# Redesigning a minibinder against a HicA toxin

The target is a type II toxin-antitoxin system HicA family toxin from Gammaproteobacteria: MFSGYRPLKCTDVEKILKKLGFKEVKKTGGSHRKFKKHHCGVLFKTTLACHKGEVQAKNIRSMISQMGVSKSVFYSAIK

The starting design is an 83-residue helical minibinder: VSEEEKEYAEFRLMMSNQKKNFEEMIEESGGKNREELERILDEKFRVADASYEATRRGDEKEAERLGDLFQSLDERFMEILNQ

Folding the sequences together gives this model.
């Protein structure tokens, strides 16, 4: 159970990643696009796992962990 | 020195919050696969510490390798948890 997490559209997650300072690492196109960010001298890496236009709640939870942010910070960046 | 201590404290707080979230996930599952999940968590946070240190010393190649490993361990944790 992924308490307090919900799926989001891939386009919204991409906007969140960019707002939070993540840059895409270009490779071939696909459903598993990689992003990275240097923050306070630490390298954070995460993967945008897009399936039928959505990122499922379990993947959102994993991304938040990998991004080093709180759930609140992540979902607030939708605005 | 004081500024470096603040950055480390912020890093440690961030890791602590993540560890707490993962421990809650294990508890929500009723402790299924606890031993393996805890082992992966221990490795994840050792890798995070190493990644922080590699970044601080400017070893970009090692920091990137450790970032990839951290992500891989997270994926394995979630895979087992979702069995």

The site spans two parts of the toxin. A stretch of strand and loop from Lys36 to Thr47 includes Cys40, Gly41, Val42, Phe44 and Lys45. A helix presents Arg61, Ser62, Ser65 and Gln66, with Gly68 in the loop beyond it.

None of these binders has been made or tested, so every structure and binding effect is a prediction. Each variant is built on the running best and compared with it.

## I80V

Ile80 sits in the binder's third helix. The starting design has no reliable pose on the toxin, so its contacts are unknown. I80V likely favors complex formation, and it becomes the running best.

The binder can now be placed on the target, yet Val80, one carbon smaller, makes no consistent contact with it. The contacts do not explain the gain.

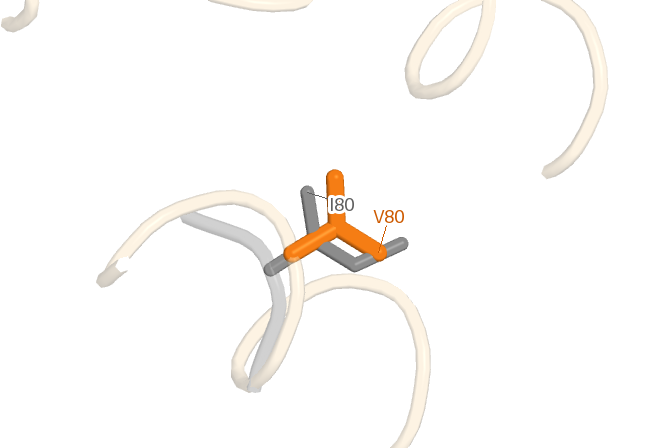
The I80V site, with the old binder overlaid on the new pose, shows the old side chain in gray and the new in orange; target residues, blue in close-ups, are too distant to appear. Here and below, any dashes link polar atoms that lie close in one sampled model; the text follows the consensus of the predictions, so the two can differ.

## M14S

Met14, in the binder's first helix, rests against the toxin's His39, Phe44 and Gly68. Versus the running best, M14S is predicted to bind far worse.

No dependable pose remains. Small, polar serine probably cannot cover this largely nonpolar patch, and methionine stays.

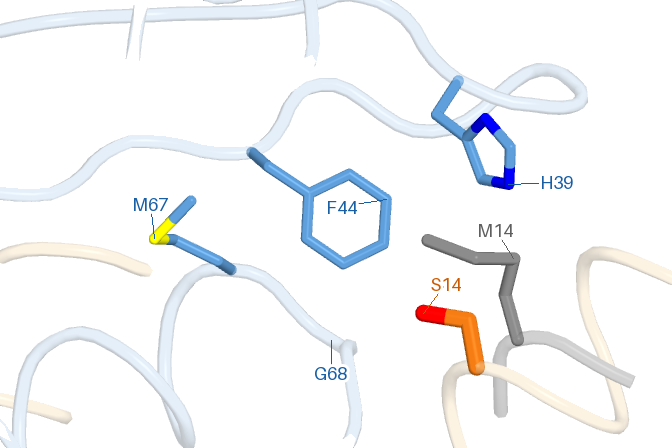
M14S is shown with target residues His39, Phe44, Met67 and Gly68.

## M14L + E35A

This variant puts leucine in place of the same methionine and also replaces the binder's Glu35, a second-helix residue with no regular target partner. As long as M14L + E35A is included, the binder is expected to outbind the running best. Both substitutions carry forward.

Leu14 keeps the toxin's Phe44 and Gly68 and trades His39 for Cys40, which the binder's Glu10 stops touching. Ala35 stays out of the interface. Leucine plausibly suits the patch by preserving hydrophobic bulk, but the gain cannot be assigned to either substitution alone.

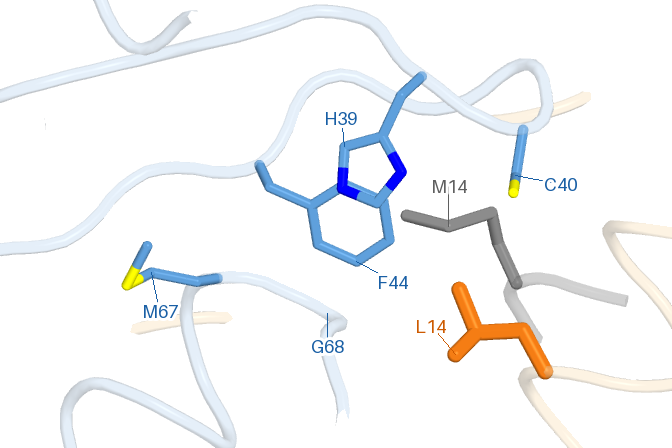
M14L is shown with target residues His39, Cys40, Phe44, Met67 and Gly68.

## F22I

Phe22, further along the binder's first helix, lies against the target's Ser65. F22I, when compared with the running best, produces looser predicted binding and is dropped.

Ile22 finds no lasting partner, and contacts shift along the helix. For example, the binder's Asn21 picks up the target's Ser70, while its Met25 leaves the target's Arg61. The shorter, branched side chain probably lacks the ring's reach.

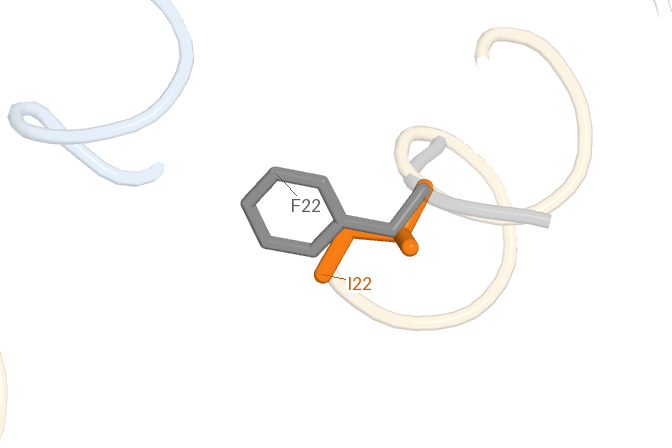
F22I is shown with the old binder overlaid on the new pose and no target residue near enough to draw.

## F22L

Here leucine replaces the ring that meets the target's Ser65. The F22L variant, set against the running best, is modelled as a weaker binder, so Phe22 stays.

Leu22 only grazes that serine. New contacts from the binder's Tyr52 and Glu64 to the target's Cys40 and Lys45, respectively, do not make up the difference. Together with isoleucine, this suggests that position 22 needs size or shape as well as hydrophobicity.

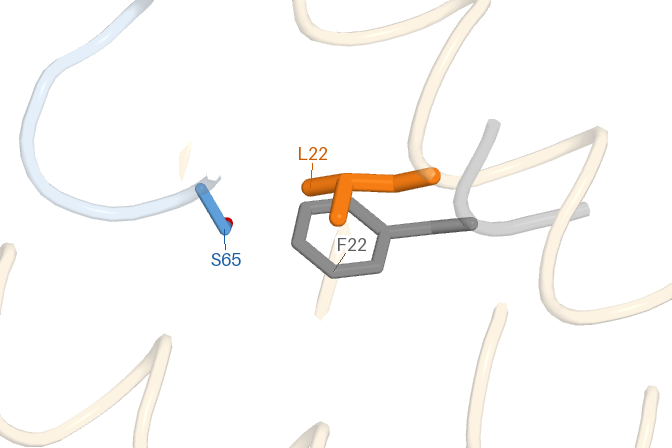
F22L is shown beside the target's Ser65.

## Y52H + E64Q

The binder's Tyr52, in the second helix, leans on the toxin's Gly41 and Val42. Its Glu64, in the third, forms salt bridges with the toxin's Lys36 and Lys45 and touches Leu43. The computed verdict on Y52H + E64Q is greatly reduced binding, and neither is kept.

The variant cannot be placed with confidence. Histidine offers less packing surface and glutamine removes the charge facing two lysines, so either or both could be responsible.

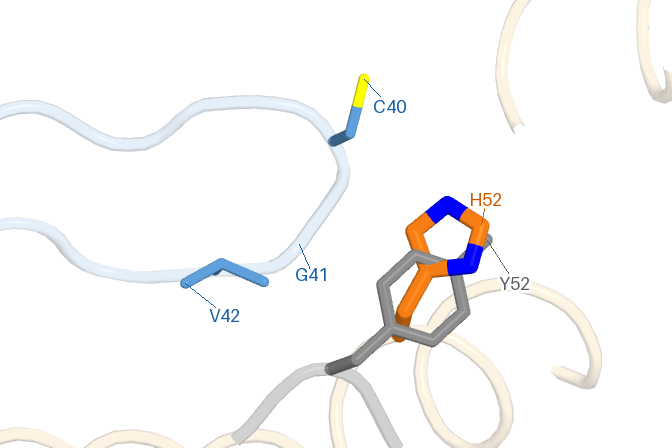
Y52H is shown with target residues Cys40, Gly41 and Val42.

## Q71K

Gln71, in the binder's third helix, sits against the target's Lys45, Thr46 and Gln66, and hydrogen-bonds to its Thr47 and Gln66. Q71K likely favors complex formation, and it joins the running best.

Lys71 keeps the packing but loses both hydrogen bonds. Elsewhere, the binder's Ser51 and Tyr52 gain hydrogen bonds to the backbone of the target's Gly41, and its Phe70 meets the target's Val42, while some first-helix contacts disappear. The benefit may come from the binder settling differently against the Gly41 loop.

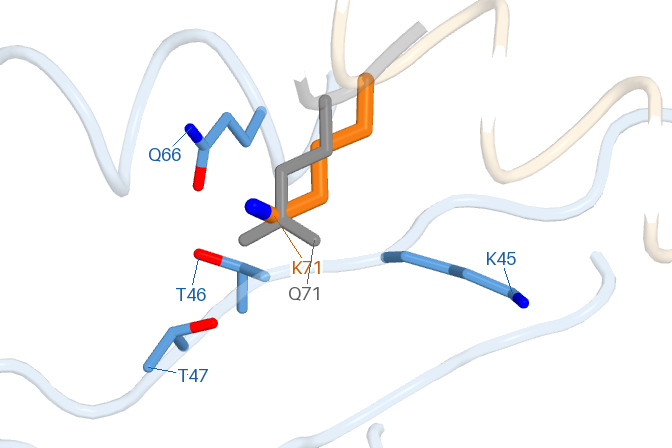
Q71K is shown with target residues Lys45, Thr46, Thr47 and Gln66.

## Q18S

Gln18, in the binder's first helix, now only brushes the toxin's Ser65 and Gly68. Versus the running best, Q18S is expected to bind much worse, and glutamine stays.

Ser18 has no persistent contact, though the binder's Asn21 gains one with the target's Ser70. Such modest changes do not explain so large a loss. A light contact is no guarantee that a residue is dispensable.

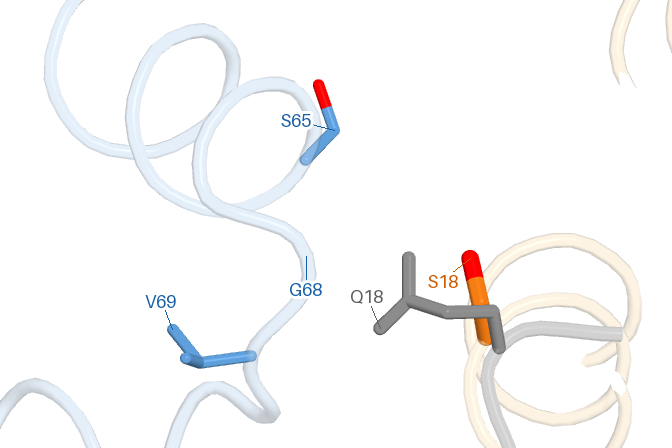
Q18S is shown with target residues Ser65, Gly68 and Val69.

## D74E

Asp74, in the binder's third helix, hydrogen-bonds to the target's Ser65 and nestles against both that serine and Gln66. With D74E included, the binder is predicted to fall far short of the running best, so aspartate remains.

The complex no longer has a reliable pose. Glutamate has the same charge but an extra methylene, which suggests that this spot has little tolerance for added length.

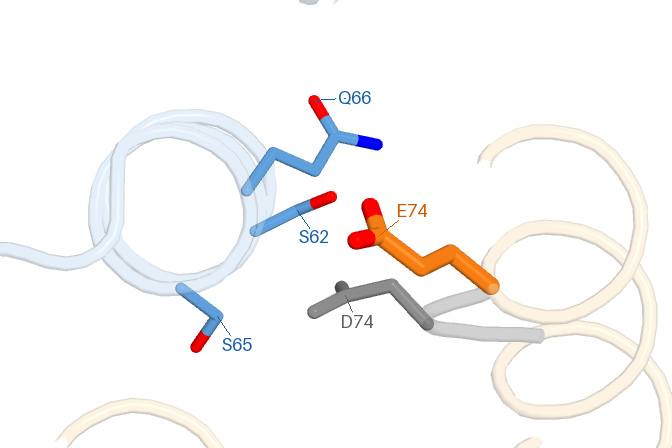
D74E is shown with target residues Ser62, Ser65 and Gln66.

## K19R + N82D

The binder's Lys19, in the first helix, has no stable target contact, and its Asn82, at the end of the third, just skims the toxin's Arg61. Compared with the running best, K19R + N82D produces tighter modelled binding. Both are adopted.

Asp82 forms a salt bridge with that arginine, while Arg19 remains unengaged. The binder's Gln18 also gains contact with the target's Phe44. The new charge pair is an appealing explanation, although no variant isolates it.

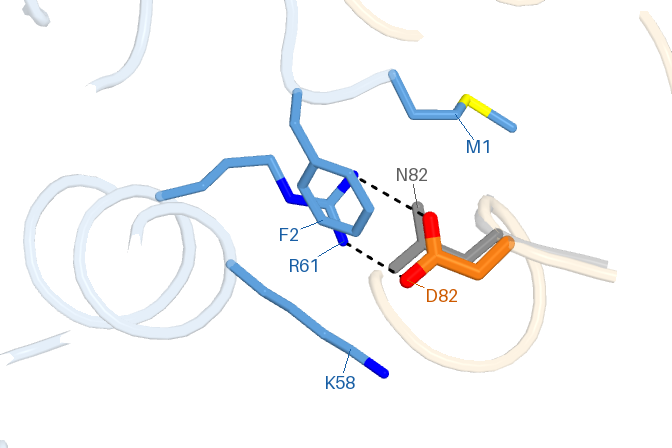
N82D is shown with target residues Met1, Phe2, Lys58 and Arg61.

## L14R + D82E

The binder's Leu14 now touches the toxin's Cys40 and Phe44, while its Asp82 pairs with the toxin's Arg61. The L14R + D82E variant, set against the running best, is predicted to be a far weaker binder and is discarded.

No trustworthy pose emerges. Arginine brings a charge to a nonpolar patch, a plausible cause, but the longer acid at position 82 may also contribute.

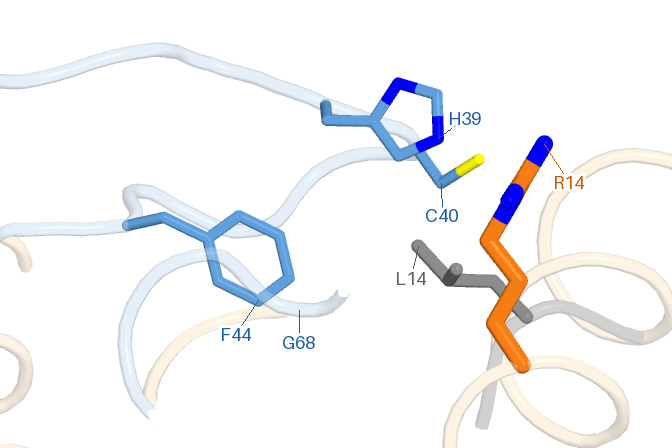
L14R is shown with target residues His39, Cys40, Phe44 and Gly68.

## F22Y + D74A

The binder's Phe22 and Asp74 both meet the target's Ser65, with the aspartate supplying a hydrogen bond and also touching the target's Gln66. The verdict on F22Y + D74A is reduced predicted binding, so the running best stands.

Tyr22 keeps the contact and hydrogen-bonds to the serine's side chain and backbone, while Ala74 retains only the glutamine. The binder's Met78 and Asn21 gain contacts, but its Phe11 leaves the target's Cys40. The new bonds may not replace what aspartate provides, though tyrosine's own effect is unresolved.

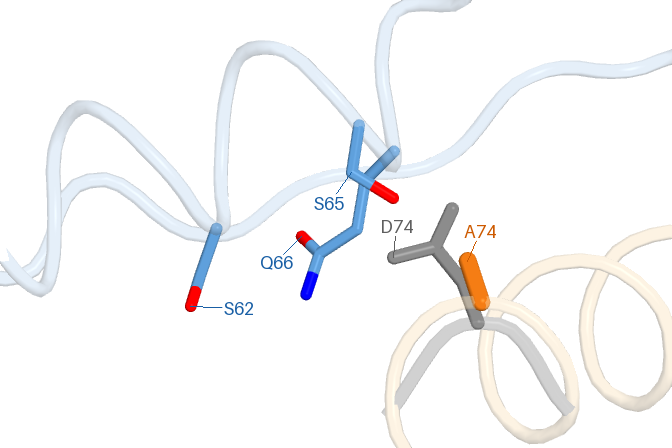
D74A is shown with target residues Ser62, Ser65 and Gln66.

## E64D

The binder's Glu64 bridges the target's Lys36 and Lys45 and rests on its Leu43. E64D likely leaves complex formation about unchanged, and it is not carried forward.

Asp64 engages only the target's Lys45, keeping that salt bridge and adding a backbone hydrogen bond. An acid near this lysine may be enough, or the new bond may offset the lost contacts.

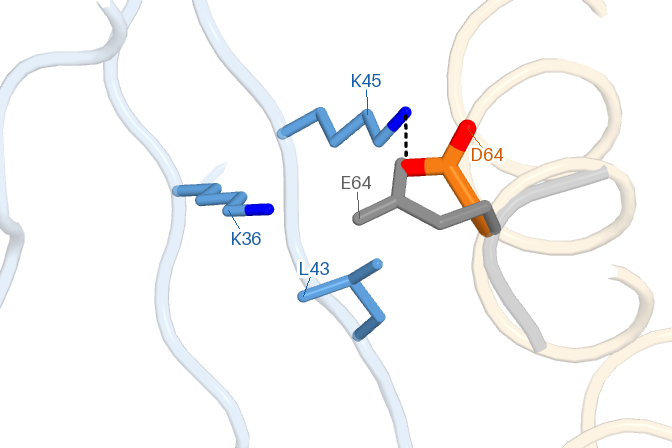
E64D is shown with target residues Lys36, Leu43 and Lys45.

## E28D + M78L

Glu28, in the binder's first helix, makes no sustained contact, while Met78, in its third, lies against the toxin's Arg61. Versus the running best, E28D + M78L is computed to bind worse, and both are dropped.

Asp28 is also unengaged, and Leu78 switches to the target's Ser62. Flexible methionine may reach the arginine better than branched leucine, but an effect of E28D cannot be excluded.

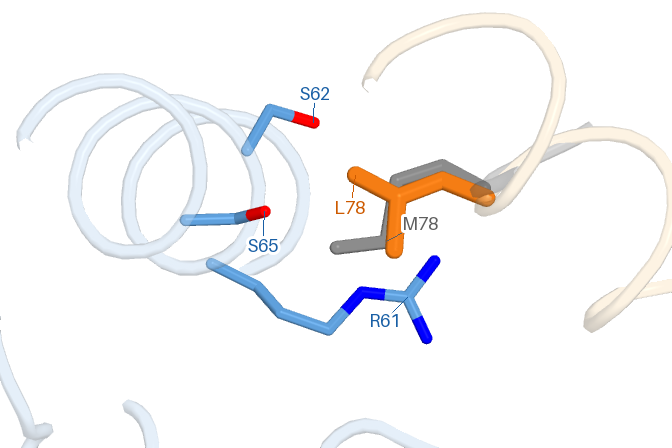
M78L is shown with target residues Arg61, Ser62 and Ser65.

## L14R + D82N

Arginine again replaces the leucine facing the toxin's Cys40 and Phe44, and the aspartate paired with the toxin's Arg61 reverts to asparagine. As long as L14R + D82N is included, the binder is expected to trail the running best by a wide margin. Neither is kept.

The pose again becomes uncertain. Earlier designs dock with Asn82, and both Arg14 variants lose their pose, so arginine is the likelier culprit. Removing the salt bridge may add to the cost.

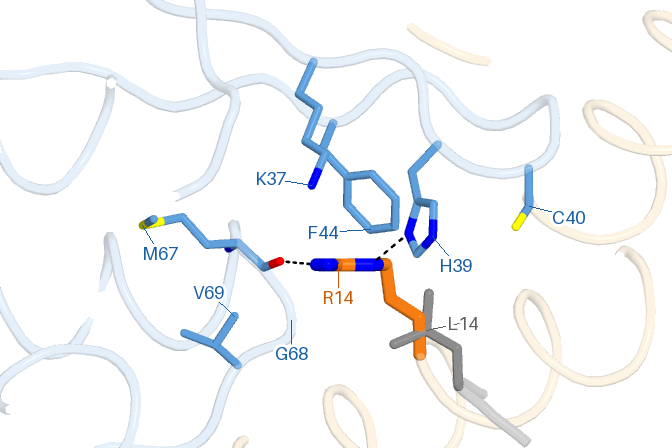
L14R is shown with nearby target residues, including His39, Cys40, Phe44 and Gly68.

## E64D + F70Y

In the binder's third helix, Glu64 engages the target's Lys36, Leu43 and Lys45, and Phe70 covers the target's Val42 and Phe44. Compared with the running best, E64D + F70Y produces roughly equivalent predicted binding and is not adopted.

Asp64 behaves as it does alone, and Tyr70 touches only the target's Phe44. The binder's Gln18 loses that phenylalanine, and its Ser51 loses the hydrogen bond to the target's Gly41. Since E64D alone is about neutral, the added hydroxyl appears tolerated.

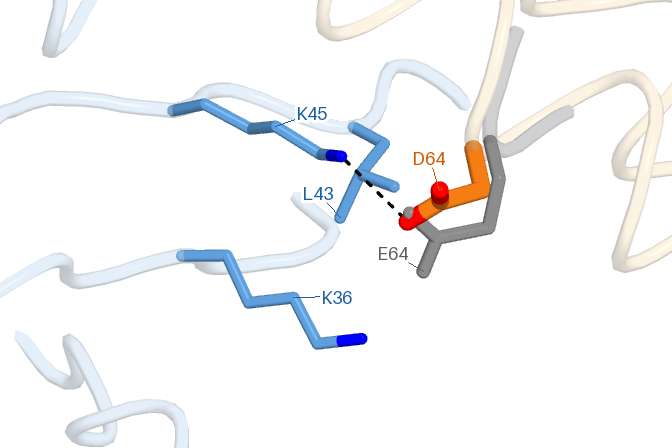
E64D is shown beside the target's Lys36, Leu43 and Lys45.

## The resulting design

The overall best carries M14L + K19R + E35A + Q71K + I80V + N82D. It has a confidently modelled interface and is predicted to bind far better than the start.

Its sequence is: VSEEEKEYAEFRLLMSNQRKNFEEMIEESGGKNRAELERILDEKFRVADASYEATRRGDEKEAERLGDLFKSLDERFMEVLDQ

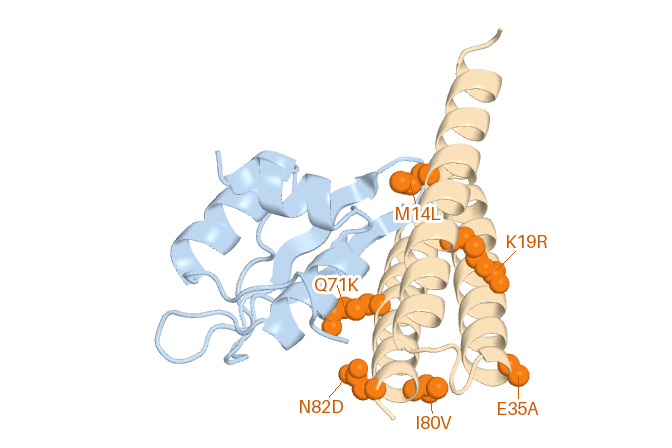
The whole complex shows the target in pale blue and the binder in pale orange, with side chains that differ from the start as orange spheres.

## What this target wants from a binder

The predictions favor hydrophobic cover over the toxin's Cys40, Val42 and Phe44, supplied by the binder's Phe11, Leu14 and Phe70, with tyrosine apparently acceptable at 70. Beside that patch, the binder's Ser51, Tyr52 and Thr55 hydrogen-bond to the backbone of the target's Gly41.

Along the toxin's helix and neighboring surface, reach and shape seem to matter. The favored binder residues are glutamine at 18, phenylalanine at 22, lysine at 71, a short aspartate at 74 and, less certainly, methionine at 78. Acids complement the target's positive charges: binder position 64, as glutamate or aspartate, joins Asp68 at the toxin's Lys45, and the binder's Asp82 meets the toxin's Arg61.

In the binder, the predictions argue against serine and probably arginine at 14, serine at 18, isoleucine or leucine at 22, glutamate at 74, and the pairs Y52H + E64Q, F22Y + D74A and E28D + M78L. Even a conservative swap depends on its setting: exchanging the two acids makes little predicted difference at 64, but is very costly at 74.